A binder for this site on the plant 40S ribosomal protein S7 must recognize a surface made largely of β-strands, where aliphatic and aromatic side chains lie among charged and polar ones. The chemical problem is to cover the nonpolar groups closely while leaving no buried hydrogen-bond donor or acceptor without a partner. The binder here is a nanobody, and both chains are numbered sequentially, so its positions follow no antibody numbering scheme. All structures are computed, and every change in binding reflects how a structure prediction model rates the variant's interface, with nothing measured.

Target sequence: MYTSRQKIHKDKDAEPTEFEESVAQALFDMENTNQELKSELKDLYINSALQIDVSGNRKAVVIHVPYRLRKAFRKIHVRLVRELEKKFSGKVPFELFSY

Starting nanobody: DVQLVESGGGLVHPGGSLRLSCAASGRTFSIVLMGWFRQAPGKDREFVAAIFWSTGITYYADSVQGRFTISRDNDKNSVYLQMNSLKPEDTAVYYCAAPSLDSYYGEVLRYGYWGRGTQVTVSS

Computed backbone of the complex, before any changes:
Amino acid sequence: MYTSRQKIHKDKDAEPTEFEESVAQALFDMENTNQELKSELKDLYINSALQIDVSGNRKAVVIHVPYRLRKAFRKIHVRLVRELEKKFSGKVPFELFSY
Amino acid sequence: DVQLVESGGGLVHPGGSLRLSCAASGRTFSIVLMGWFRQAPGKDREFVAAIFWSTGITYYADSVQGRFTISRDNDKNSVYLQMNSLKPEDTAVYYCAAPSLDSYYGEVLRYGYWGRGTQVTVSS
């Protein structure tokens, strides 16, 4: 019940990609270890995480969140992105997108 | 789906300035990133600048860093490229672009919507 799979919710019968699982794991780890984000992440999850080619030699990550969770994610956006960037090399920016 | 229209190009002397605009229309709610590219005659298209829609985080090619500024107006679905200290090597057709497959899972998104371009000529 309390696994990283609780942090990503795909359409029926779809499996998360390996990258999506790593992002879900990062969110799960934060919920369990980061005191400032723990309560705010408790019921949050994402729909997907994918890479986008910005310039040919630079990539960024776009995370889709459910529309109804938009306000909750917006509340922690800056802090969440900072922590995710630390986990994923510190040079790959994250962008949250709903819809 | 998404249409991109550039404007603001023209002829300018070295050291001058121009401001390019790119207006997006159609299904613009899916735009997560907009970028500028340019192509000089006989050369490959190259990246100039990009801006993320929600955060406003910007990226620049080394050749334009410090001289060009990208900005956005989300209410108008538009991005702008302020080009200062223009040099002859900046002469090119400038294209506005946006990724086309923003809902695709597990794959790297690439720019797929492109405008027709606007000519910038920097000459004495």
């Amino acid at each position: 019940m309390y696994t990283s799979r609780q942090k990503i919710h795909k359409d029926k019968d779809a499996e998360p990609t390996e990258f999506e699982e790593s992002v879900a794991q990062a969110l799960f780890d934060m919920e369990n270890t980061n005191q400032e984000l723990k309560s705010e992440l408790k019921d949050l999850y994402i729909n997907s995480a994918l890479q986008i080619d910005v310039s040919g030699n630079r990539k960024a990550v776009v995370i889709h969140v459910p529309y109804r969770l938009r306000k909750a994610f917006r509340k922690i956006h800056v802090r969440l992105v900072r922590e995710l960037e630390k986990k994923f090399s510190g040079k790959v920016p994250f962008e949250l997108f709903s819809y | 789906d998404v249409q991109l229209v550039e404007s603001g190009g023209g002829l300018v002397h070295p050291g001058g300035s121009l401001r390019l605009s790119c207006a997006a229309s159609g299904r613009t709610f899916s735009i997560v990133l907009m970028g500028w590219f340019r192509q000089a005659p006989g050369k490959d298209r190259e990246f100039v600048a990009a801006i993320f829609w929600s955060t406003g985080i910007t990226y620049y090619a080394d050749s334009v860093q410090g001289r060009f500024t990208i900005s956005r107006d989300n209410d108008k679905n538009s991005v702008y490229l302020q080009m200062n200290s223009l040099k002859p090597e900046d002469t090119a057709v400038y294209y506005c672009a946006a990724p086309s497959l923003d809902s695709y899972y597990g794959e790297v998104l690439r720019y797929g919507y492109w405008g027709r371009g606007t000519q910038v000529t920097v000459s004495s």

The starting design serves as the current lead, and the first variant adds S30G/D102F/Y104F/L109R. Binder Ser30 and Asp102 have no steady contacts, Tyr104 grazes target Leu50, and Leu109 rests on target Ile52 while pairing its backbone with Gln51 and Asp53. Predicted binding is much weaker, with no reliable pose. Placing a charge at the nonpolar contact of Leu109 is a plausible cause, though the mutations cannot be separated.

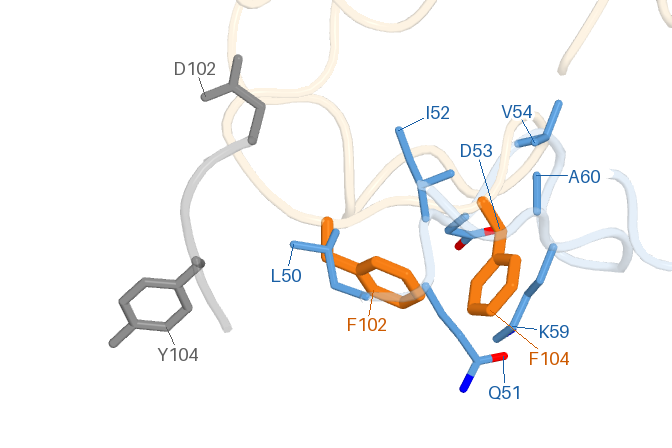
D102F and Y104F are laid onto the lead's pose near target Leu50, Ile52 and Asp53, with old side chains gray, new ones orange and target residues blue. Each close-up shows one of several predicted models, with close polar atoms joined by dashes; only those that persist from model to model count as bonds in the text.

In F29E/S30G/Y104R/Y105K, binder Phe29 and Tyr104 start out only brushing target Phe97 and Leu50, respectively, while Ser30 and Tyr105 have no steady partner. Predicted affinity is essentially unchanged, and the lead stays. The new residues make glancing contacts at most, suggesting that these positions contribute little in this pose.

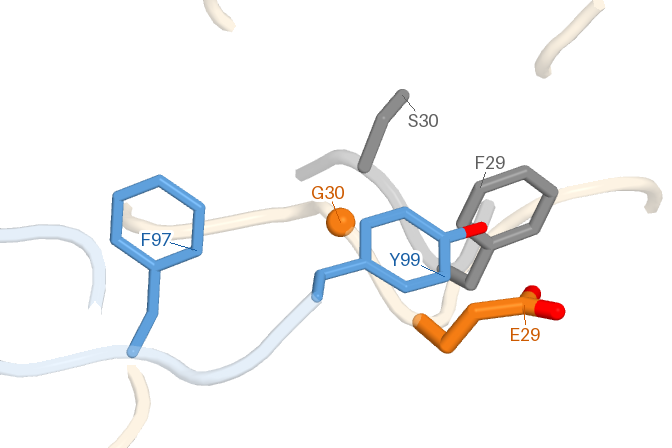
F29E and S30G are shown with target Phe97 and Tyr99.

V32L/F52L/S54I/Y105S alters all three CDR loops. Binder Val32 lies against target Val62 and Phe97, and Phe52 covers target Val54, Ala60, Val62 and Glu95. Binder Ser54 hydrogen-bonds to that glutamate, while Tyr105 is free. Predicted binding is stronger, and this variant becomes the current lead. Leu32 now meets target Ile52 and Val62, and Leu52 meets Ala60, Pro93 and Glu95. Binder Ile54 bonds to Glu95 through its backbone and leans on it and Phe97. Aliphatic side chains may fit this surface better, but no single mutation can take the credit.

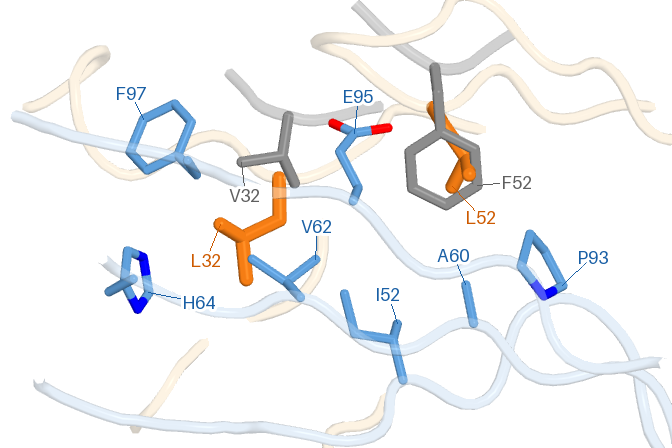
V32L and F52L appear among target Ile52, Ala60, Val62, Pro93 and Phe97.

Y111N replaces a CDR3 tyrosine that packs against target Val54 and hydrogen-bonds to its backbone. Predicted affinity rises, and the mutation is kept. Asn111 makes no steady contact, but the pose shifts: binder Ser30 gains target Phe97 and the Ser98 backbone, framework Phe47 trades target Val54 for Arg58, and binder Leu32 and Leu33 leave target Ile52. The large ring may have held the nanobody in a less favorable orientation despite its own contacts.

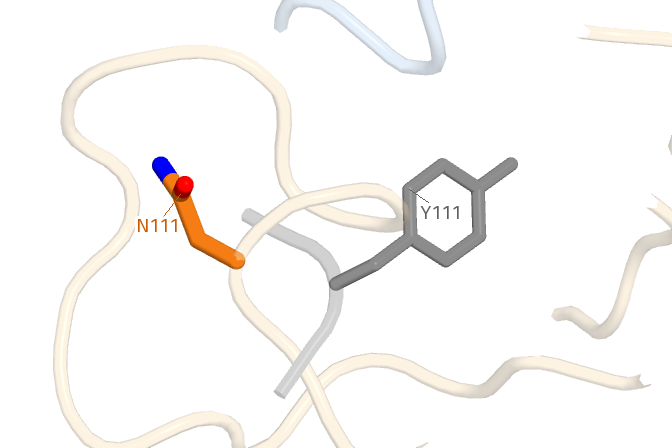
Y111N is shown with the old binder laid onto the new pose and no target residue close enough to draw.

L101W enlarges a CDR3 residue that sits on target Phe97 and Tyr99 in the current lead. Predicted binding is weaker. The tryptophan finds no steady partner, and binder Tyr104 loses its hold on target His64 and Tyr99. The indole is probably too bulky for this spot and disturbs the neighboring loop.

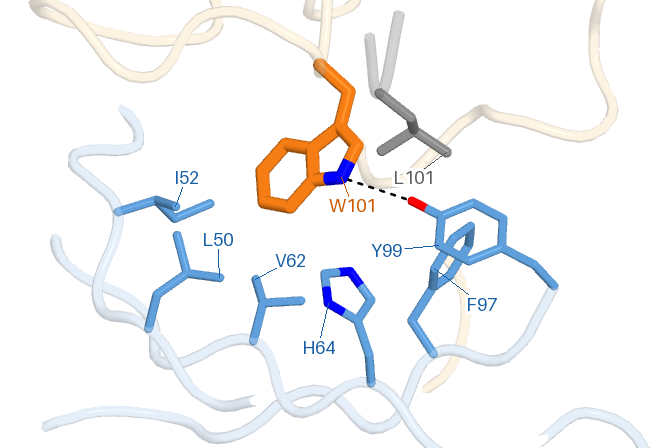
L101W is shown near target His64, Phe97 and Tyr99.

E107R reverses a charge in CDR3. Binder Glu107 lies close to the like-charged target Asp53, touches target Ser55 and hydrogen-bonds to the Gly56 backbone. Predicted affinity falls steeply, and the model finds no convincing pose. Arginine might attract Asp53, but its side chain cannot accept hydrogen bonds as a carboxylate does, which seems to matter more.

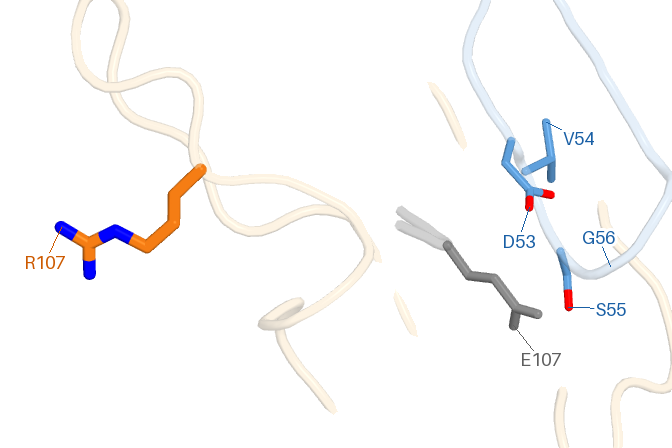
E107R is laid onto the lead's pose beside target Asp53, Ser55 and Gly56.

I54P/T55I/L101N/Y104R changes CDR2 and CDR3 together. Binder Ile54 and Thr55 hydrogen-bond to target Glu95, with Ile54 also against His77. Leu101 covers target Phe97 and Tyr99, while Tyr104 packs against target Leu50, Ile52 and His64 and hydrogen-bonds to His64 and Tyr99. Predicted binding is far weaker, and no pose is credible. Proline removes a backbone NH, isoleucine removes a hydroxyl, and the other mutations put polar groups on nonpolar contacts; any of these could be responsible.

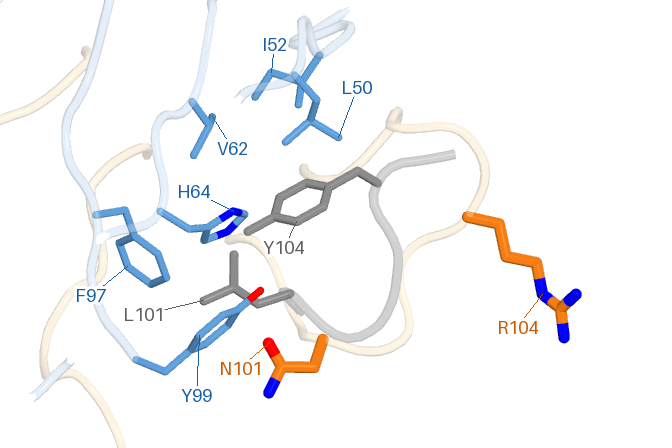
Y104R and L101N are laid onto the lead's pose near target Leu50, Ile52, His64, Phe97 and Tyr99.

T55S removes a methyl group from a binder residue whose backbone and side chain both hydrogen-bond to target Glu95. Predicted affinity rises, making this the current lead. Serine keeps the same bonds, so the contacts do not explain the gain. An unbranched side chain may simply sit more easily in the loop.

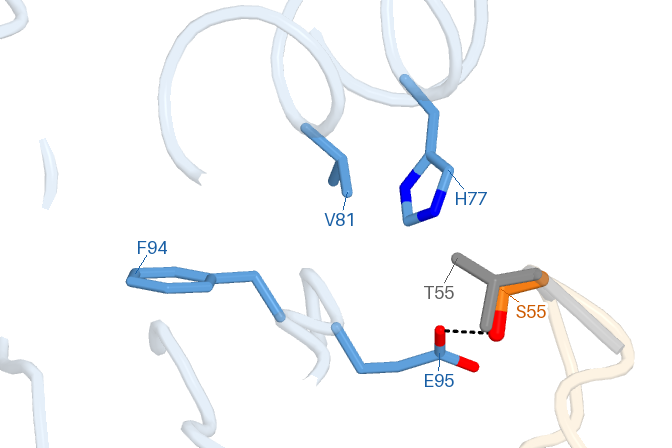
T55S is shown with target His77, Phe94 and Glu95.

V108L lengthens a CDR3 side chain that contacts target Ile52 and Val54, at a position whose backbone pairs with target Asp53. Predicted binding weakens. Leucine adds a backbone bond to Val54 but no longer packs against it, while binder Leu101 and Tyr104 lose target Tyr99, and Glu107 loses its bond to target Ser55. The compact, β-branched valine probably positions this strand-like segment better.

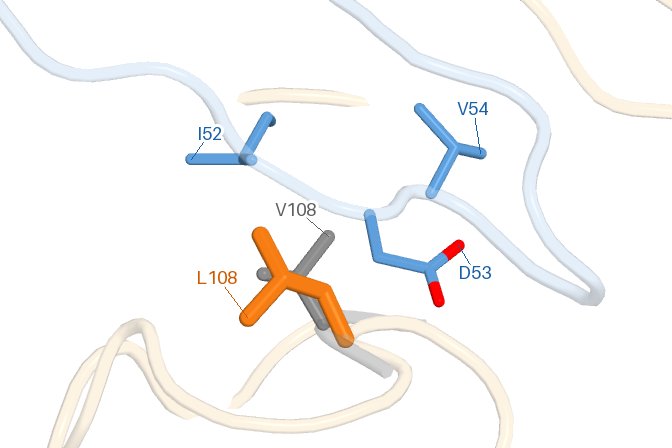
V108L is shown beside target Ile52, Asp53 and Val54.

E107R is now tried on the current lead, where the glutamate hydrogen-bonds to both target Ser55 and the Gly56 backbone. Predicted affinity again drops sharply. A pose is obtained this time, and the arginine merely skims target Asp53 without forming a salt bridge. Binder Ser30, Leu101 and Tyr104 also lose contacts, suggesting that the glutamate steadies the wider interface.

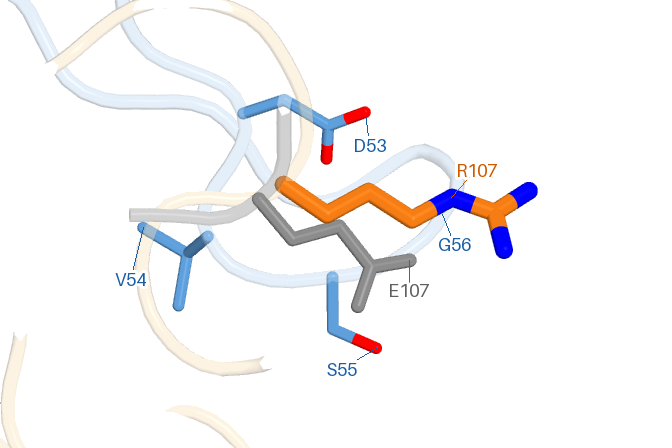
E107R is shown with target Asp53, Val54, Ser55 and Gly56.

In I31F/A50V/L52K/L101Y, binder Ile31 and Ala50 begin at the margins of target Phe97 and Val54, respectively. Leu52 rests on target Ala60 and Pro93, and Leu101 on Phe97 and Tyr99. Predicted binding is much weaker, with no dependable pose. Burying a lysine against nonpolar residues is one likely cost, although the added bulk elsewhere could also contribute.

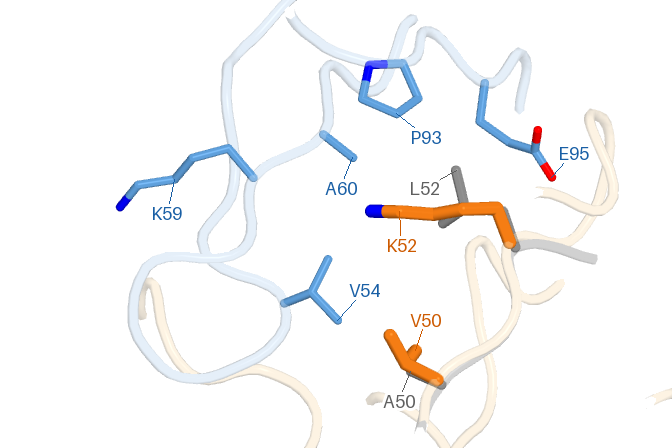
L52K and A50V are laid onto the lead's pose near target Val54, Ala60 and Pro93.

S30N changes a CDR1 residue that touches target Phe97 and hydrogen-bonds to the Ser98 backbone. Predicted affinity holds steady, and the lead keeps serine. Asparagine makes the same contacts, its amide apparently standing in for the hydroxyl.

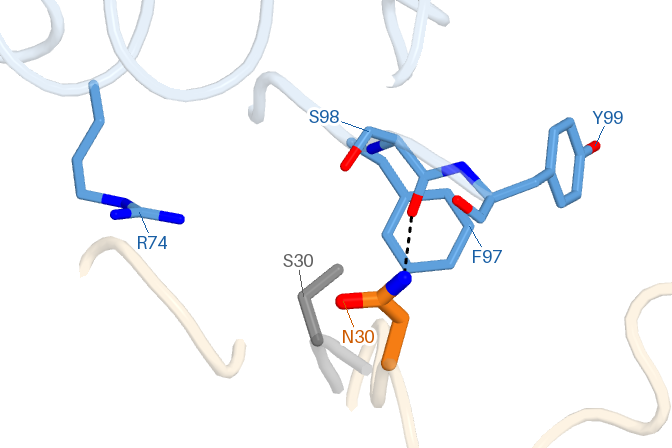
S30N is shown near target Phe97, Ser98 and Tyr99.

F29S removes a binder ring with no steady target contact in the current lead. Predicted binding is weaker. The serine only grazes target Phe97 and Tyr99, while binder Ser30 loses its contacts and Leu101 leaves Phe97. Phe29 may support the CDR1 conformation that this pose uses, which would explain why F29E passed without a net cost in a combination made before the pose shifted.

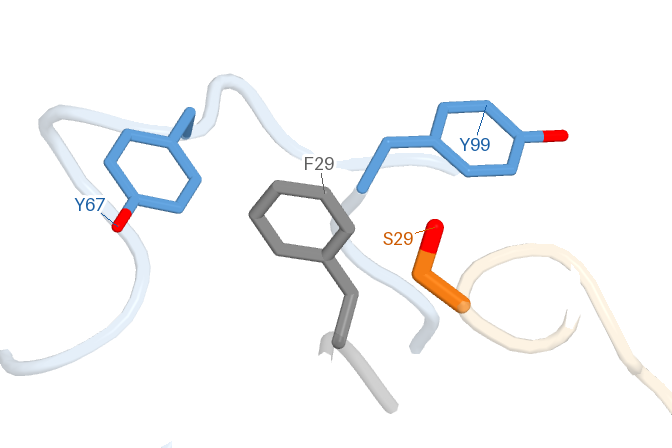
F29S is shown with target Tyr67 and Tyr99.

L32H puts an imidazole in place of the binder leucine lying on target Val62 and Phe97. Predicted affinity falls. Histidine touches the same residues, but binder Ser30 loses its contacts and Ile54 moves from target His77 to Phe97. A flat, polar ring probably fits this nonpolar patch less well.

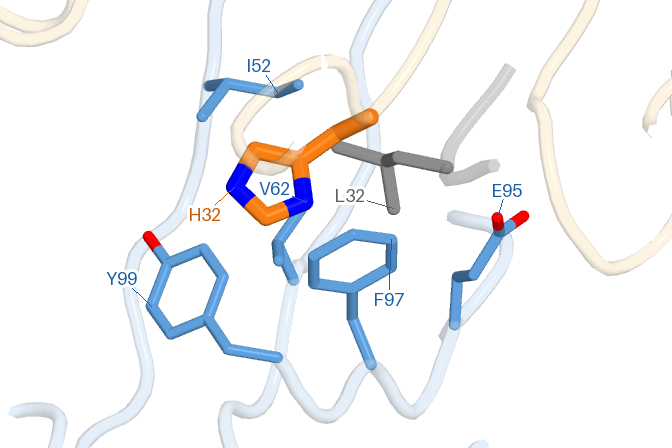
L32H is shown among target Ile52, Val62 and Phe97.

S30I removes the hydroxyl from the binder residue that meets target Phe97 and the Ser98 backbone. Predicted binding is about the same, so the lead stands. Isoleucine gives up the hydrogen bond and covers Phe97 and Tyr99, while binder Tyr104 loses its bond to Tyr99. Added packing appears to offset the lost polar contacts.

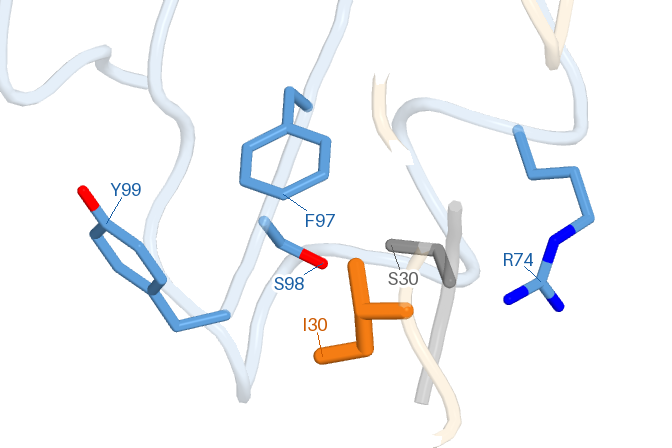
S30I is shown beside target Phe97, Ser98 and Tyr99.

G106K adds a cationic side chain to a CDR3 glycine that just reaches target Asp53. Predicted affinity declines. Lysine engages the aspartate no better. Binder Ser105 and Glu107 gain backbone bonds to Asp53, but Tyr104 loosens from target His64 and Tyr99, and Glu107 loses its bond to target Ser55. The loop may need glycine's backbone freedom to place these neighbors.

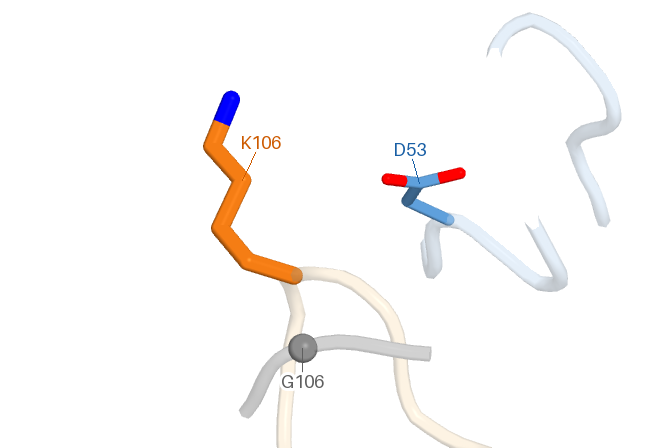
G106K is shown with target Asp53.

L52N swaps the binder leucine on target Ala60 and Pro93 for an amide of similar size. Predicted binding is far weaker, and the model settles on no trustworthy pose. Because this mutation comes alone, it points to a need for nonpolar character here, consistent with the earlier variant containing L52K.

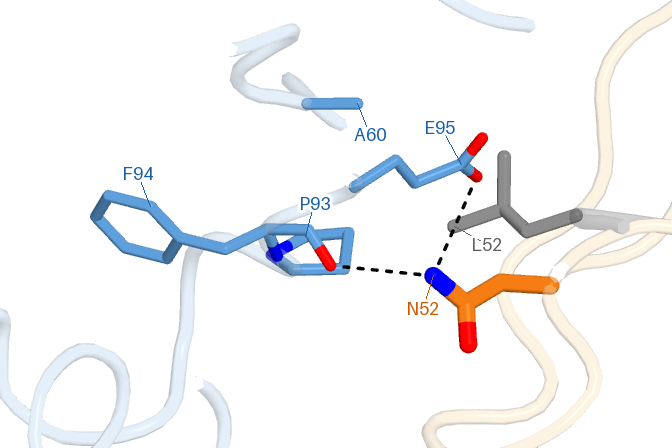
L52N is laid onto the lead's pose near target Ala60, Pro93 and Glu95.

L32I/S55T/Y59F/Y104F combines conservative mutations. Binder Leu32 contacts target Val62 and Phe97, and binder Ser55 bonds to Glu95. Binder Tyr59 lies along target Val54, Arg58 and Lys59, bonding to the Lys59 backbone, while Tyr104 bonds to His64 and Tyr99. Predicted affinity falls. Both phenylalanines keep some packing but lose the hydrogen bonds, and Ile32 loses Val62. These losses may all contribute, as may the return to threonine, which was less favorable than serine in a direct comparison.

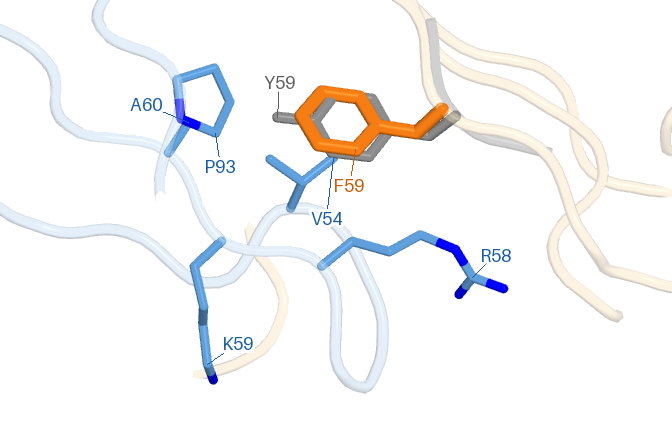
Y59F is shown with target Val54, Arg58, Lys59 and Pro93.

E107L places a neutral side chain where the binder glutamate sits near target Asp53 and bonds to target Ser55 and Gly56. Predicted binding is much weaker. Leucine makes only a glancing contact with Asp53, and binder Ser30 and Ile54 lose contacts too. Since neither neutralizing nor reversing the charge helps, the glutamate's hydrogen bonds probably outweigh any repulsion.

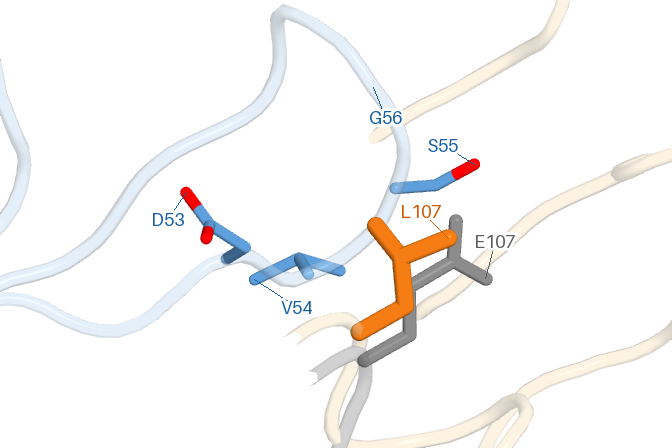
E107L is shown beside target Asp53, Ser55 and Gly56.

The best design overall carries V32L/F52L/S54I/T55S/Y105S/Y111N. Its predicted binding is far stronger than that of the starting nanobody, although the modelled interface is only moderately confident.

Final nanobody: DVQLVESGGGLVHPGGSLRLSCAASGRTFSILLMGWFRQAPGKDREFVAAILWISGITYYADSVQGRFTISRDNDKNSVYLQMNSLKPEDTAVYYCAAPSLDSYSGEVLRNGYWGRGTQVTVSS

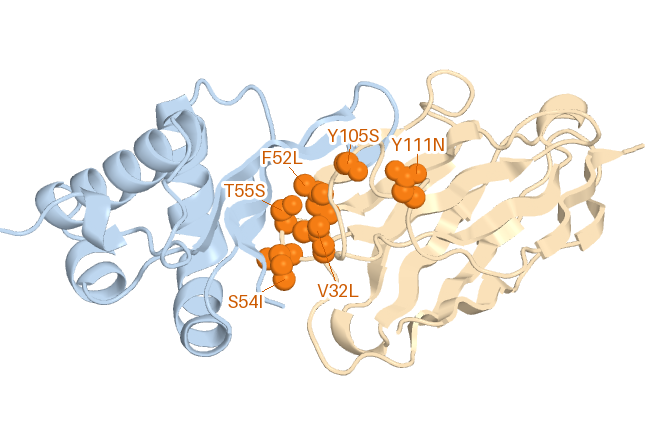
The final complex shows the target in pale blue and the binder in pale orange, with side chains that differ from the start as orange spheres.

Against this target, the predictions favor nonpolar side chains of moderate size: binder Leu52 on target Ala60 and Pro93, Leu32 on Val62 and Phe97, Leu101 on Phe97 and Tyr99, and Val108 on Ile52 and Val54. Around these they favor well-placed polar groups, above all binder Glu107 at target Ser55 and Gly56, together with binder Ser55 and the CDR2 backbone at target Glu95. Binder Tyr59 and Tyr104 supply both packing and hydrogen bonds, though neither is tested alone, and the backbone of binder Val108 and Leu109 pairs with the target strand at Asp53 and Val54.

Elsewhere on the binder, position 30 accepts serine, asparagine or isoleucine, position 111 does better with asparagine than tyrosine, and Phe29 and Gly106 seem worth keeping for loop shape. The predictions disfavor polar residues at positions 32 and 52, larger ones at 101 and 108, and positive charges at 106 or 107, however inviting the nearby target Asp53 looks.